# Designing a nanobody against a Segetibacter sigma-70 domain protein

The binder covers a mostly helical surface where acidic side chains lie among small polar and hydrophobic ones. This surface belongs to an RNA polymerase sigma-70 region 2 domain-containing protein from Segetibacter aerophilus, of which the sequence here may be one domain. All structures and outcomes are computed predictions, not assay results.

Target: MTKSKIMRSSVEEDLLKVLLNNPSDGITELYDVYASVIYGSILKTVNDTDKASDILLEVFKEFIARVKAAQIGEETIFFCLYKIAQRIK

Starting nanobody: EVQLVESGGGLVQPGGSLRLSCTASGMTSSRNVMGWYRQAPGNQRELAATIFRGGSTRYADSVKGRFTISRDKNTVYLQMNSLKPEDTAVYYCHLFAVGGGGETLDYWGQGTQVTVSS

In silico complex, binder last:
């Protein structure tokens, strides 16, 4: 897995700005970039497509809540999503 | 190795148009985000436009309605209409993707100069 201090891409910085200003404006792009790779990670652990889909939804909901609370550190968006997924399962 | 090759920059009068293109080669990820960032002298690099794999687009407020980003596979285009002197900058093609193991894939072109001047 990636190191926790890997710098964000300009795309990730731009996405975080959009989500902070109005979360509904950036959700489609967030899902477009990250949903399949995070889903794959969840599925490896739970081996159940319906359950993995439910967990994926909760992961994104929790991530948005953390953005609103300014609780996103220096980590990449992928790593934040990955850690949330690890906690929920 | 991913390489980004830009073209289409140049000198144009205010109100004119230019079309930038950028082709990515060496790609291993199909879920990439491509776009254009620009940097004027004395300024930080800033977003001009991005396009996501699903077709969603984003634009800086300063270019909305004048610039249109589009893509055909691994080539991204930026149609720039109604150009203003304020659009003068080096325009950089950008590619972002998340690898299968979660790694950040982040690539920049060498840049192409756009100059809008009478």
């Amino acid at each position: 897995m990636t190191k926790s201090k890997i710098m964000r891409s300009s795309v990730e910085e731009d996405l975080l700005k959009v989500l902070l200003n109005n979360p509904s404006d950036g959700i489609t792009e967030l899902y477009d970039v990250y949903a399949s790779v995070i889903y794959g990670s969840i599925l490896k652990t739970v081996n159940d497509t319906d359950k993995a889909s439910d967990i994926l939804l909760e992961v994104f909901k929790e991530f948005i809540a953390r953005v609103k609370a300014a609780q996103i550190g220096e980590e990449t968006i992928f790593f934040c999503l990955y850690k949330i997924a690890q906690r929920i399962k | 190795e991913v390489q980004l090759v830009e073209s289409g920059g140049g000198l144009v009068q205010p109100g004119g148009s230019l079309r930038l293109s950028c082709t990515a080669s060496g790609m291993t990820s199909s879920r990439n985000v491509m776009g254009w960032y620009r940097q004027a002298p004395g300024n930080q690099r800033e977003l001009a436009a991005t396009i996501f794999r699903g077709g969603s687009t984003r634009y800086a407020d300063s270019v909305k309605g004048r610039f249109t980003i589009s893509r055909d596979k691994n080539t991204v285009y930026l149609q720039m209409n109604s150009l203003k002197p304020e659009d003068t900058a080096v325009y950089y093609c950008h590619l972002f993707a998340v690898g299968g193991g979660g790694e950040t894939l982040d690539y920049w072109g060498q840049g192409t100069q756009v100059t809008v001047s009478s």

Residues are numbered sequentially along each chain, without an antibody numbering scheme. Each step makes replacements in the reference, the best design so far, and is compared with it.

## 1. Position 56

Q: In CDR2, S56 packs against the target's E29 and hydrogen-bonds to it. What does S56->Q do?

A: The design ranks about the same, so the reference is unchanged. Q56 keeps the bond to E29 and rests against the target's T28, while the binder's Y37 and R58 lose some contacts. The longer polar side chain seems to do an equivalent job.

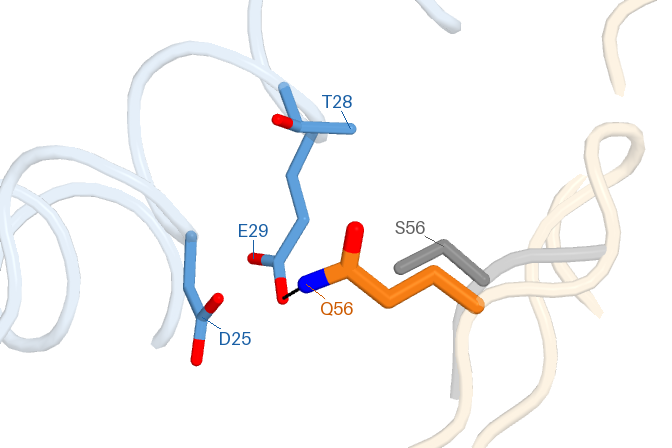
S56->Q near the target's T28 and E29, with the old side chain gray, the new one orange and target residues blue. Only one of the repeated predictions is pictured each time, with dashes for its possible hydrogen bonds; the text goes by what most predictions agree on, which may be fewer bonds.

## 2. Positions 52 and 96

Q: F52 in CDR2 lies against the target's E29 and V33, and F96 in CDR3 against its S9, V11 and E12. How do F52->R and F96->L fare together?

A: They rank far lower and are dropped. The model cannot place the binder reliably. Removing both aromatic rings probably costs important packing, though the effects cannot be separated.

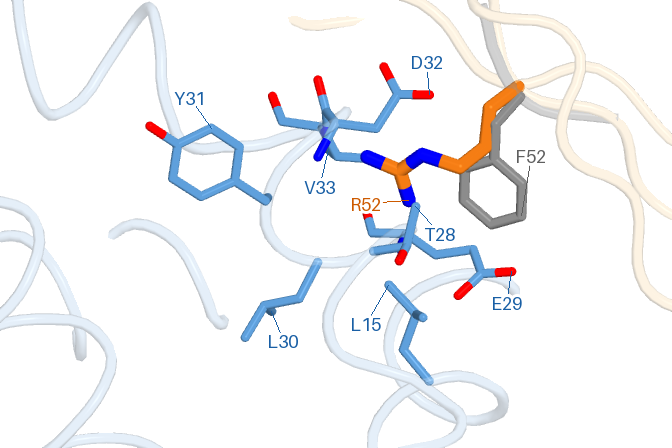
F52->R, laid onto the reference pose, near the target's E29 and V33.

## 3. Position 98

Q: V98 in CDR3 sits against the target's Y34 and F78. What happens with V98->I?

A: By the model, this variant is less likely to bind, and valine stays. I98 also reaches the target's V37, but the binder's S56 and R58 lose contacts with the target's E29 and D25. The extra bulk may nudge the binder out of position.

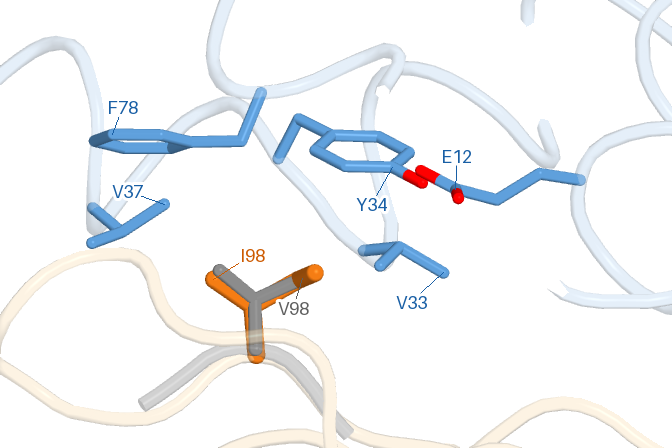
V98->I beside the target's Y34, V37 and F78.

## 4. Positions 100 and 104

Q: In CDR3, G100 grazes the target's V37, and T104 only brushes its S9, E12 and T76. What follows from G100->S with T104->V?

A: The pair ranks much lower and is discarded. S100 still grazes V37, V104 packs against T76, and the binder's D106 stops packing against S9. Lost loop flexibility or a lost hydroxyl near polar neighbors could be responsible, but the contacts do not settle it.

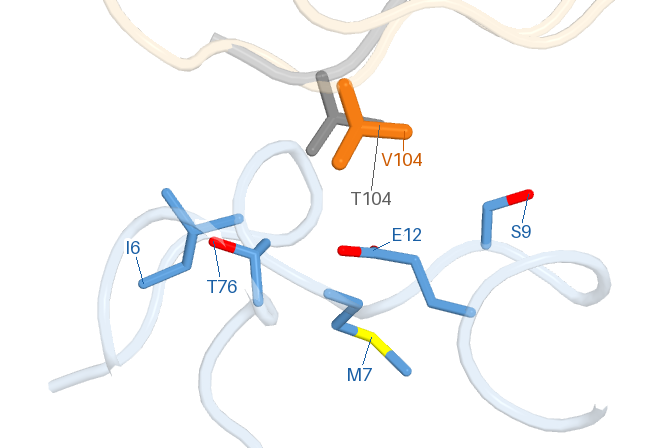
T104->V near the target's S9, E12 and T76.

## 5. Position 104

Q: The binder's T104 has only glancing contact with the target's S9, E12 and T76. How does T104->N compare?

A: It ranks higher and becomes the reference. N104 hydrogen-bonds to the target's E12 and M7 backbone, and packs against T76. Its amide probably reaches polar partners that threonine cannot, outweighing a lost bond between the binder's Y37 and the target's D14.

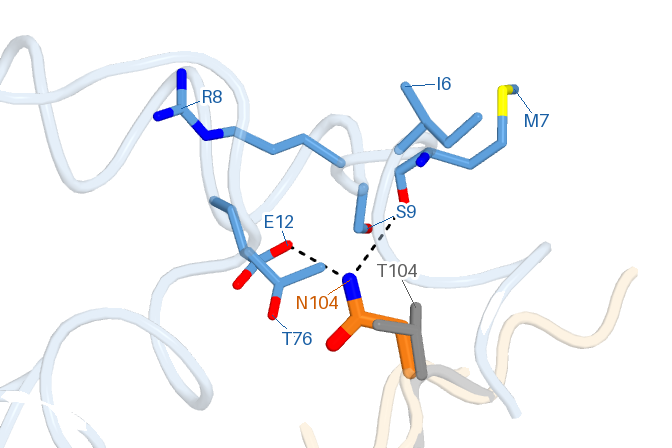
T104->N among the target's M7, E12 and T76.

## 6. Positions 54 and 96

Q: G54 in CDR2 makes a backbone hydrogen bond to the target's D32, while F96 covers its S9, V11 and E12. What do G54->R and F96->K do?

A: The model finds binding far less likely, and the pair is set aside. No dependable pose emerges. Positive charges might suit an acidic surface, but lysine may poorly replace a ring against V11. This step alone cannot assign the loss.

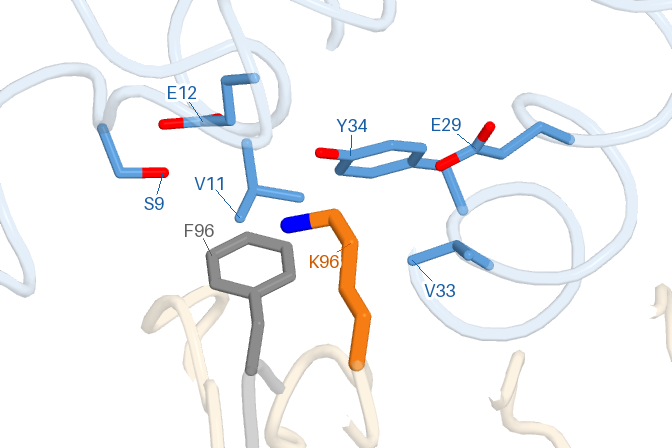
F96->K near the target's S9, V11 and E12.

## 7. Position 96

Q: The binder's F96 rests on the target's S9, V11 and E12. What is the effect of F96->W?

A: The ranking falls sharply, so phenylalanine remains. W96 keeps those contacts and adds the target's V33 and Y34. However, the binder's V33, V98 and N104 lose their packing against the target's V11, F78 and T76, respectively. The larger ring appears to hold its neighbors off the surface.

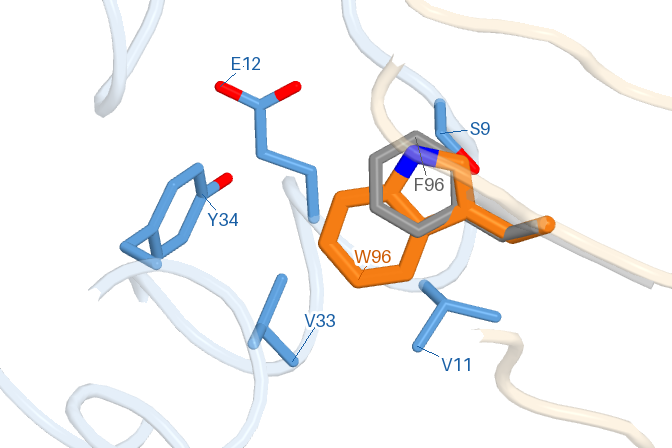
F96->W against the target's V11, E12, V33 and Y34.

## 8. Position 103

Q: E103 in CDR3 has no lasting contact with the target. How does E103->L fare?

A: It ranks lower and is not kept. The binder adopts a different pose, with L103 just brushing the target's S24. The contacts do not explain the loss, but even a residue outside the interface can evidently influence the predicted docking.

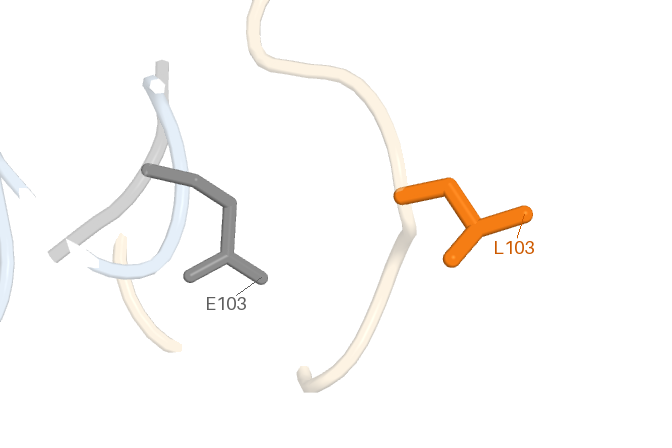
E103->L, with the old binder laid onto the new pose and no target residue close enough to draw.

## 9. Position 54

Q: The binder's G54 meets the target's D32 through a backbone hydrogen bond. What does G54->R do alone?

A: This design is more likely to bind, by the model, and takes over as the reference. R54 forms a salt bridge with D32, packs along the target's T28, E29 and D32, and bonds to E29 through the backbone. The interface also shifts: the binder's F52 leaves the target's V33 for D14 and L15, and the binder's T50 bonds to D14.

A long, positive side chain plausibly suits this acidic stretch. The result also points to F96->K as the likely problem in step 6.

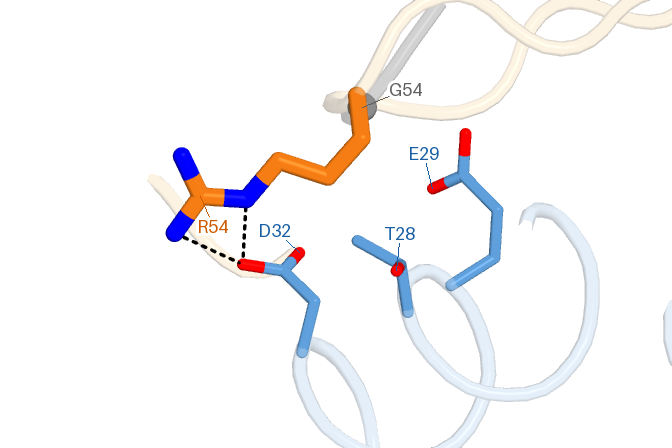
G54->R beside the target's T28, E29 and D32, with the old binder laid onto the new pose.

## 10. Positions 96 and 100

Q: In CDR3, F96 now packs against the target's V11 and E12, and G100 skims its V37. What comes of F96->D with G100->L?

A: The variant ranks far lower and is abandoned. Its placement on the target is uncertain. Aspartate would remove the ring and bring negative charge near E12, while leucine could strain the loop. Either may contribute.

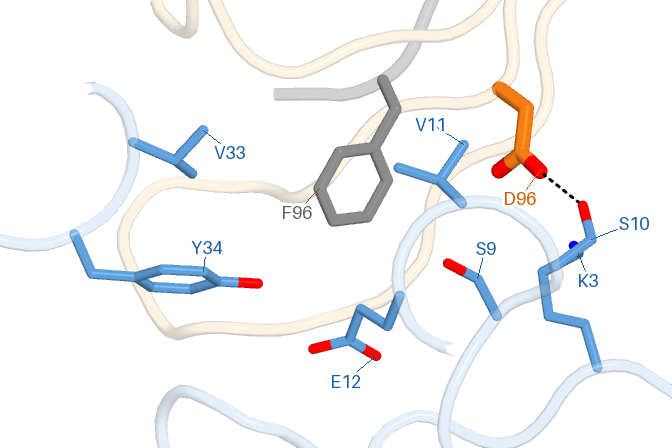
F96->D near the target's V11 and E12.

## 11. Positions 30 and 104

Q: S30 in CDR1 makes no steady contact, while N104 bonds to the target's E12 and packs against its T76. How do S30->N and N104->G compare?

A: Together they rank much lower, and the reference stands. Neither new residue holds onto the target, and the binder's T50 and F52 lose contacts with the target's D14. Losing the amide at 104 is a likely cause, consistent with step 5, although N30 is not tested alone.

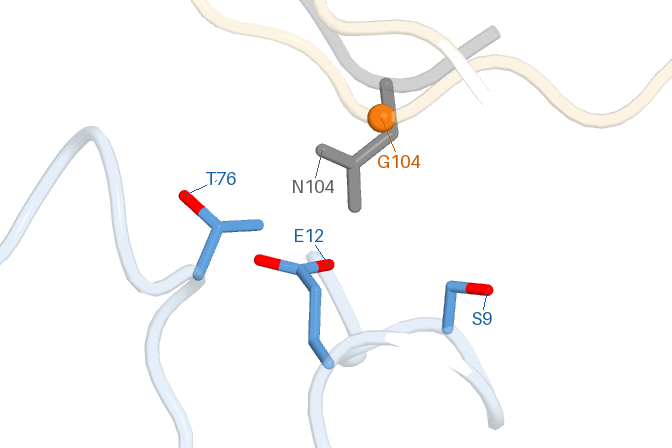
N104->G near the target's S9, E12 and T76.

## 12. Position 58

Q: R58 in CDR2 lies along the target's D14, K17 and V18, forming a salt bridge with D14 but sitting near the like charge of K17. What happens with R58->S?

A: Binding becomes far less likely, by the model, so arginine is retained. The pose changes, and S58 has no stable contact. Serine is probably too short to cover this patch.

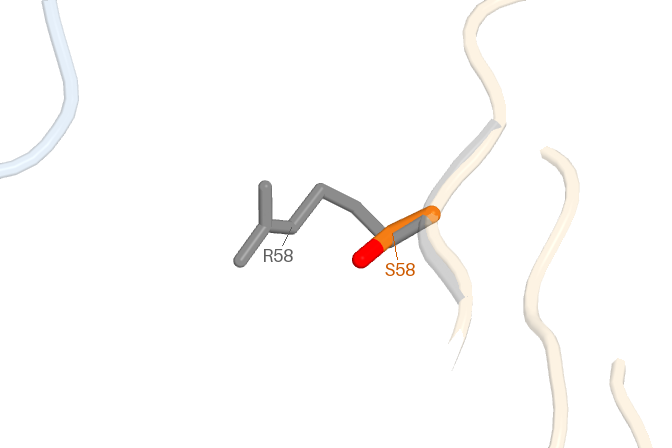
R58->S, with the old binder laid onto the new pose and no target residue within drawing range.

## 13. Positions 52 and 96

Q: The binder's F52 now touches the target's D14, L15 and E29, and F96 touches its V11 and E12. What do F52->Y and F96->L do?

A: They rank far below the reference and are dropped. The model settles on no convincing pose. F96->L is shared with step 2, which makes it a suspect, but tyrosine's added hydroxyl could also fit poorly.

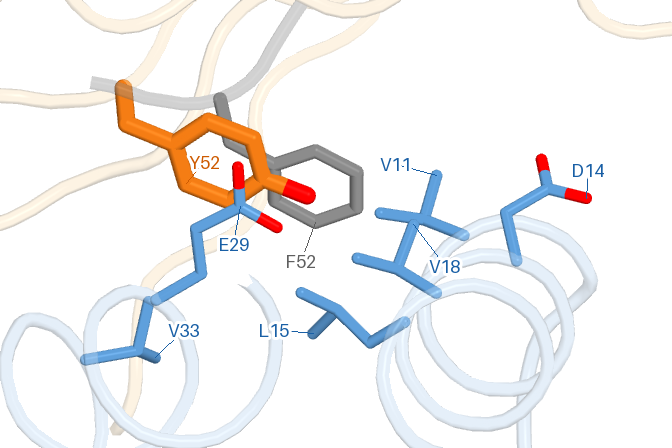
F52->Y among the target's D14, L15, V18 and E29.

## 14. Position 102

Q: G102 in CDR3 lightly touches the target's V37 and F78. How does G102->S fare?

A: The ranking drops steeply, and glycine stays. No reliable complex is predicted, leaving no contacts to explain why. The loop may need a backbone shape that glycine allows, or lack room for a side chain.

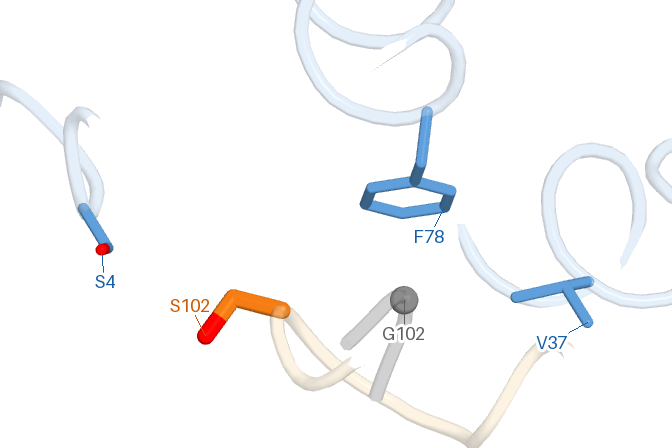
G102->S, laid onto the reference pose, near the target's V37 and F78.

## 15. Positions 58 and 100

Q: The binder's R58 spans the target's D14, K17 and V18, with a salt bridge to D14, and G100 grazes its V37. What is the effect of R58->M with G100->A?

A: The pair ranks higher and becomes the reference. M58 covers the same residues, giving up the salt bridge but also the like charge near K17. A100 still only grazes V37. In the binder's framework, L47 gains packing against the target's S10 as Y37 loses its bond there.

Methionine may preserve the reach serine lacks while easing repulsion, and alanine may steady the loop. Neither is tested alone, so the gain belongs to the pair.

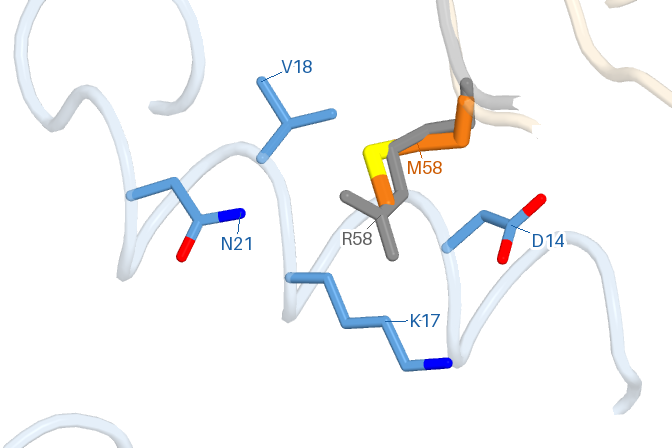
R58->M along the target's D14, K17 and V18.

## 16. Position 56

Q: The binder's S56 now packs against the target's V18 and E29, with side-chain and backbone hydrogen bonds to E29. What does S56->R do?

A: By the model, it is much less likely to bind, and serine remains. R56 stays against V18 and forms a salt bridge with the target's D25, but lets go of E29. The binder's R54 also loses its backbone bond to E29. The new bridge apparently cannot replace that network, whereas the tolerated glutamine of step 1 keeps a bond to E29.

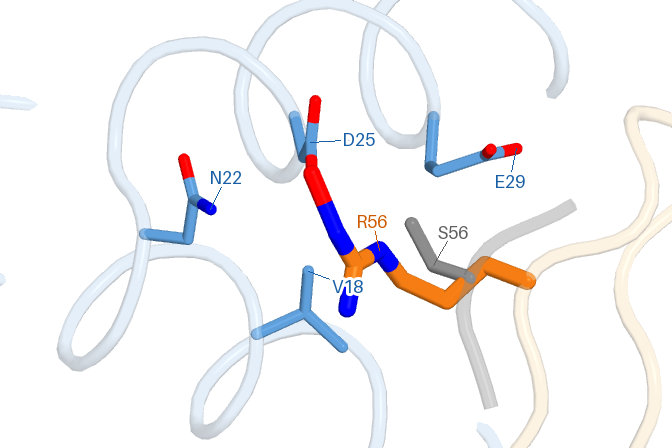
S56->R near the target's V18, D25 and E29.

## 17. Position 55

Q: G55 in CDR2 makes a backbone hydrogen bond to the target's E29. What follows from G55->V?

A: It ranks far lower and is not kept. The model finds no trustworthy pose. Branched valine may distort the turn that presents the binder's backbone to E29.

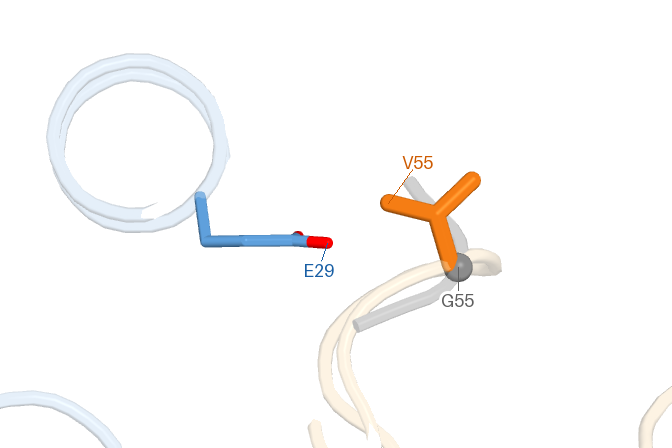
G55->V, laid onto the reference pose, beside the target's E29.

## The resulting design

The best design is that of step 15, carrying G54->R, R58->M, G100->A and T104->N. It ranks far higher than the start, and its interface is predicted with confidence.

Final nanobody: EVQLVESGGGLVQPGGSLRLSCTASGMTSSRNVMGWYRQAPGNQRELAATIFRRGSTMYADSVKGRFTISRDKNTVYLQMNSLKPEDTAVYYCHLFAVGAGGENLDYWGQGTQVTVSS

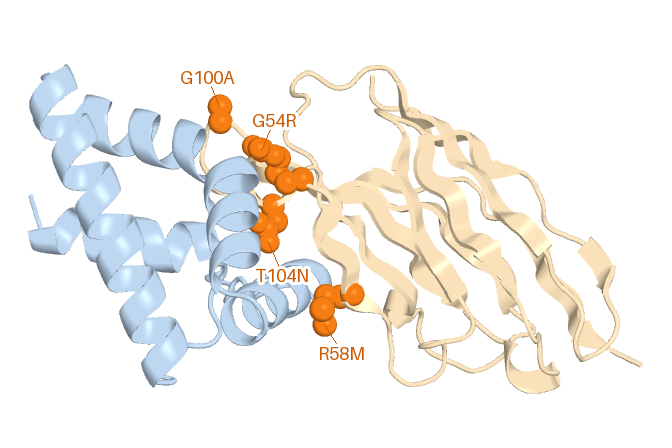
The final complex, with the target pale blue, the binder pale orange and side chains that differ from the start as orange spheres.

## What this target wants

At the target's acidic E29 and D32, the predictions favor positive charge and hydrogen bonding. In the final model, the binder's R31 and R53 form the salt bridges to D32, R54 packs alongside, and R54, G55 and S56 bond to E29. Glycine at 55 and a neutral polar residue at 56 suit this arrangement.

Across the target's V11, L15, V18, Y34 and V37, the predictions favor closely fitted hydrophobic side chains, including the binder's F52, F96 and V98. Position 58 appears to need a long side chain but no charge, with methionine favored alongside A100. Near the target's E12 and T76, asparagine is preferred at binder position 104.

The predictions weigh against extra bulk at binder positions 96 and 98, replacing G55 or G102, serine at 58, leucine at 103, and trading the E29 bonds for a salt bridge from 56. Every variant lacking F96 ranks far lower, although only tryptophan is tested there alone.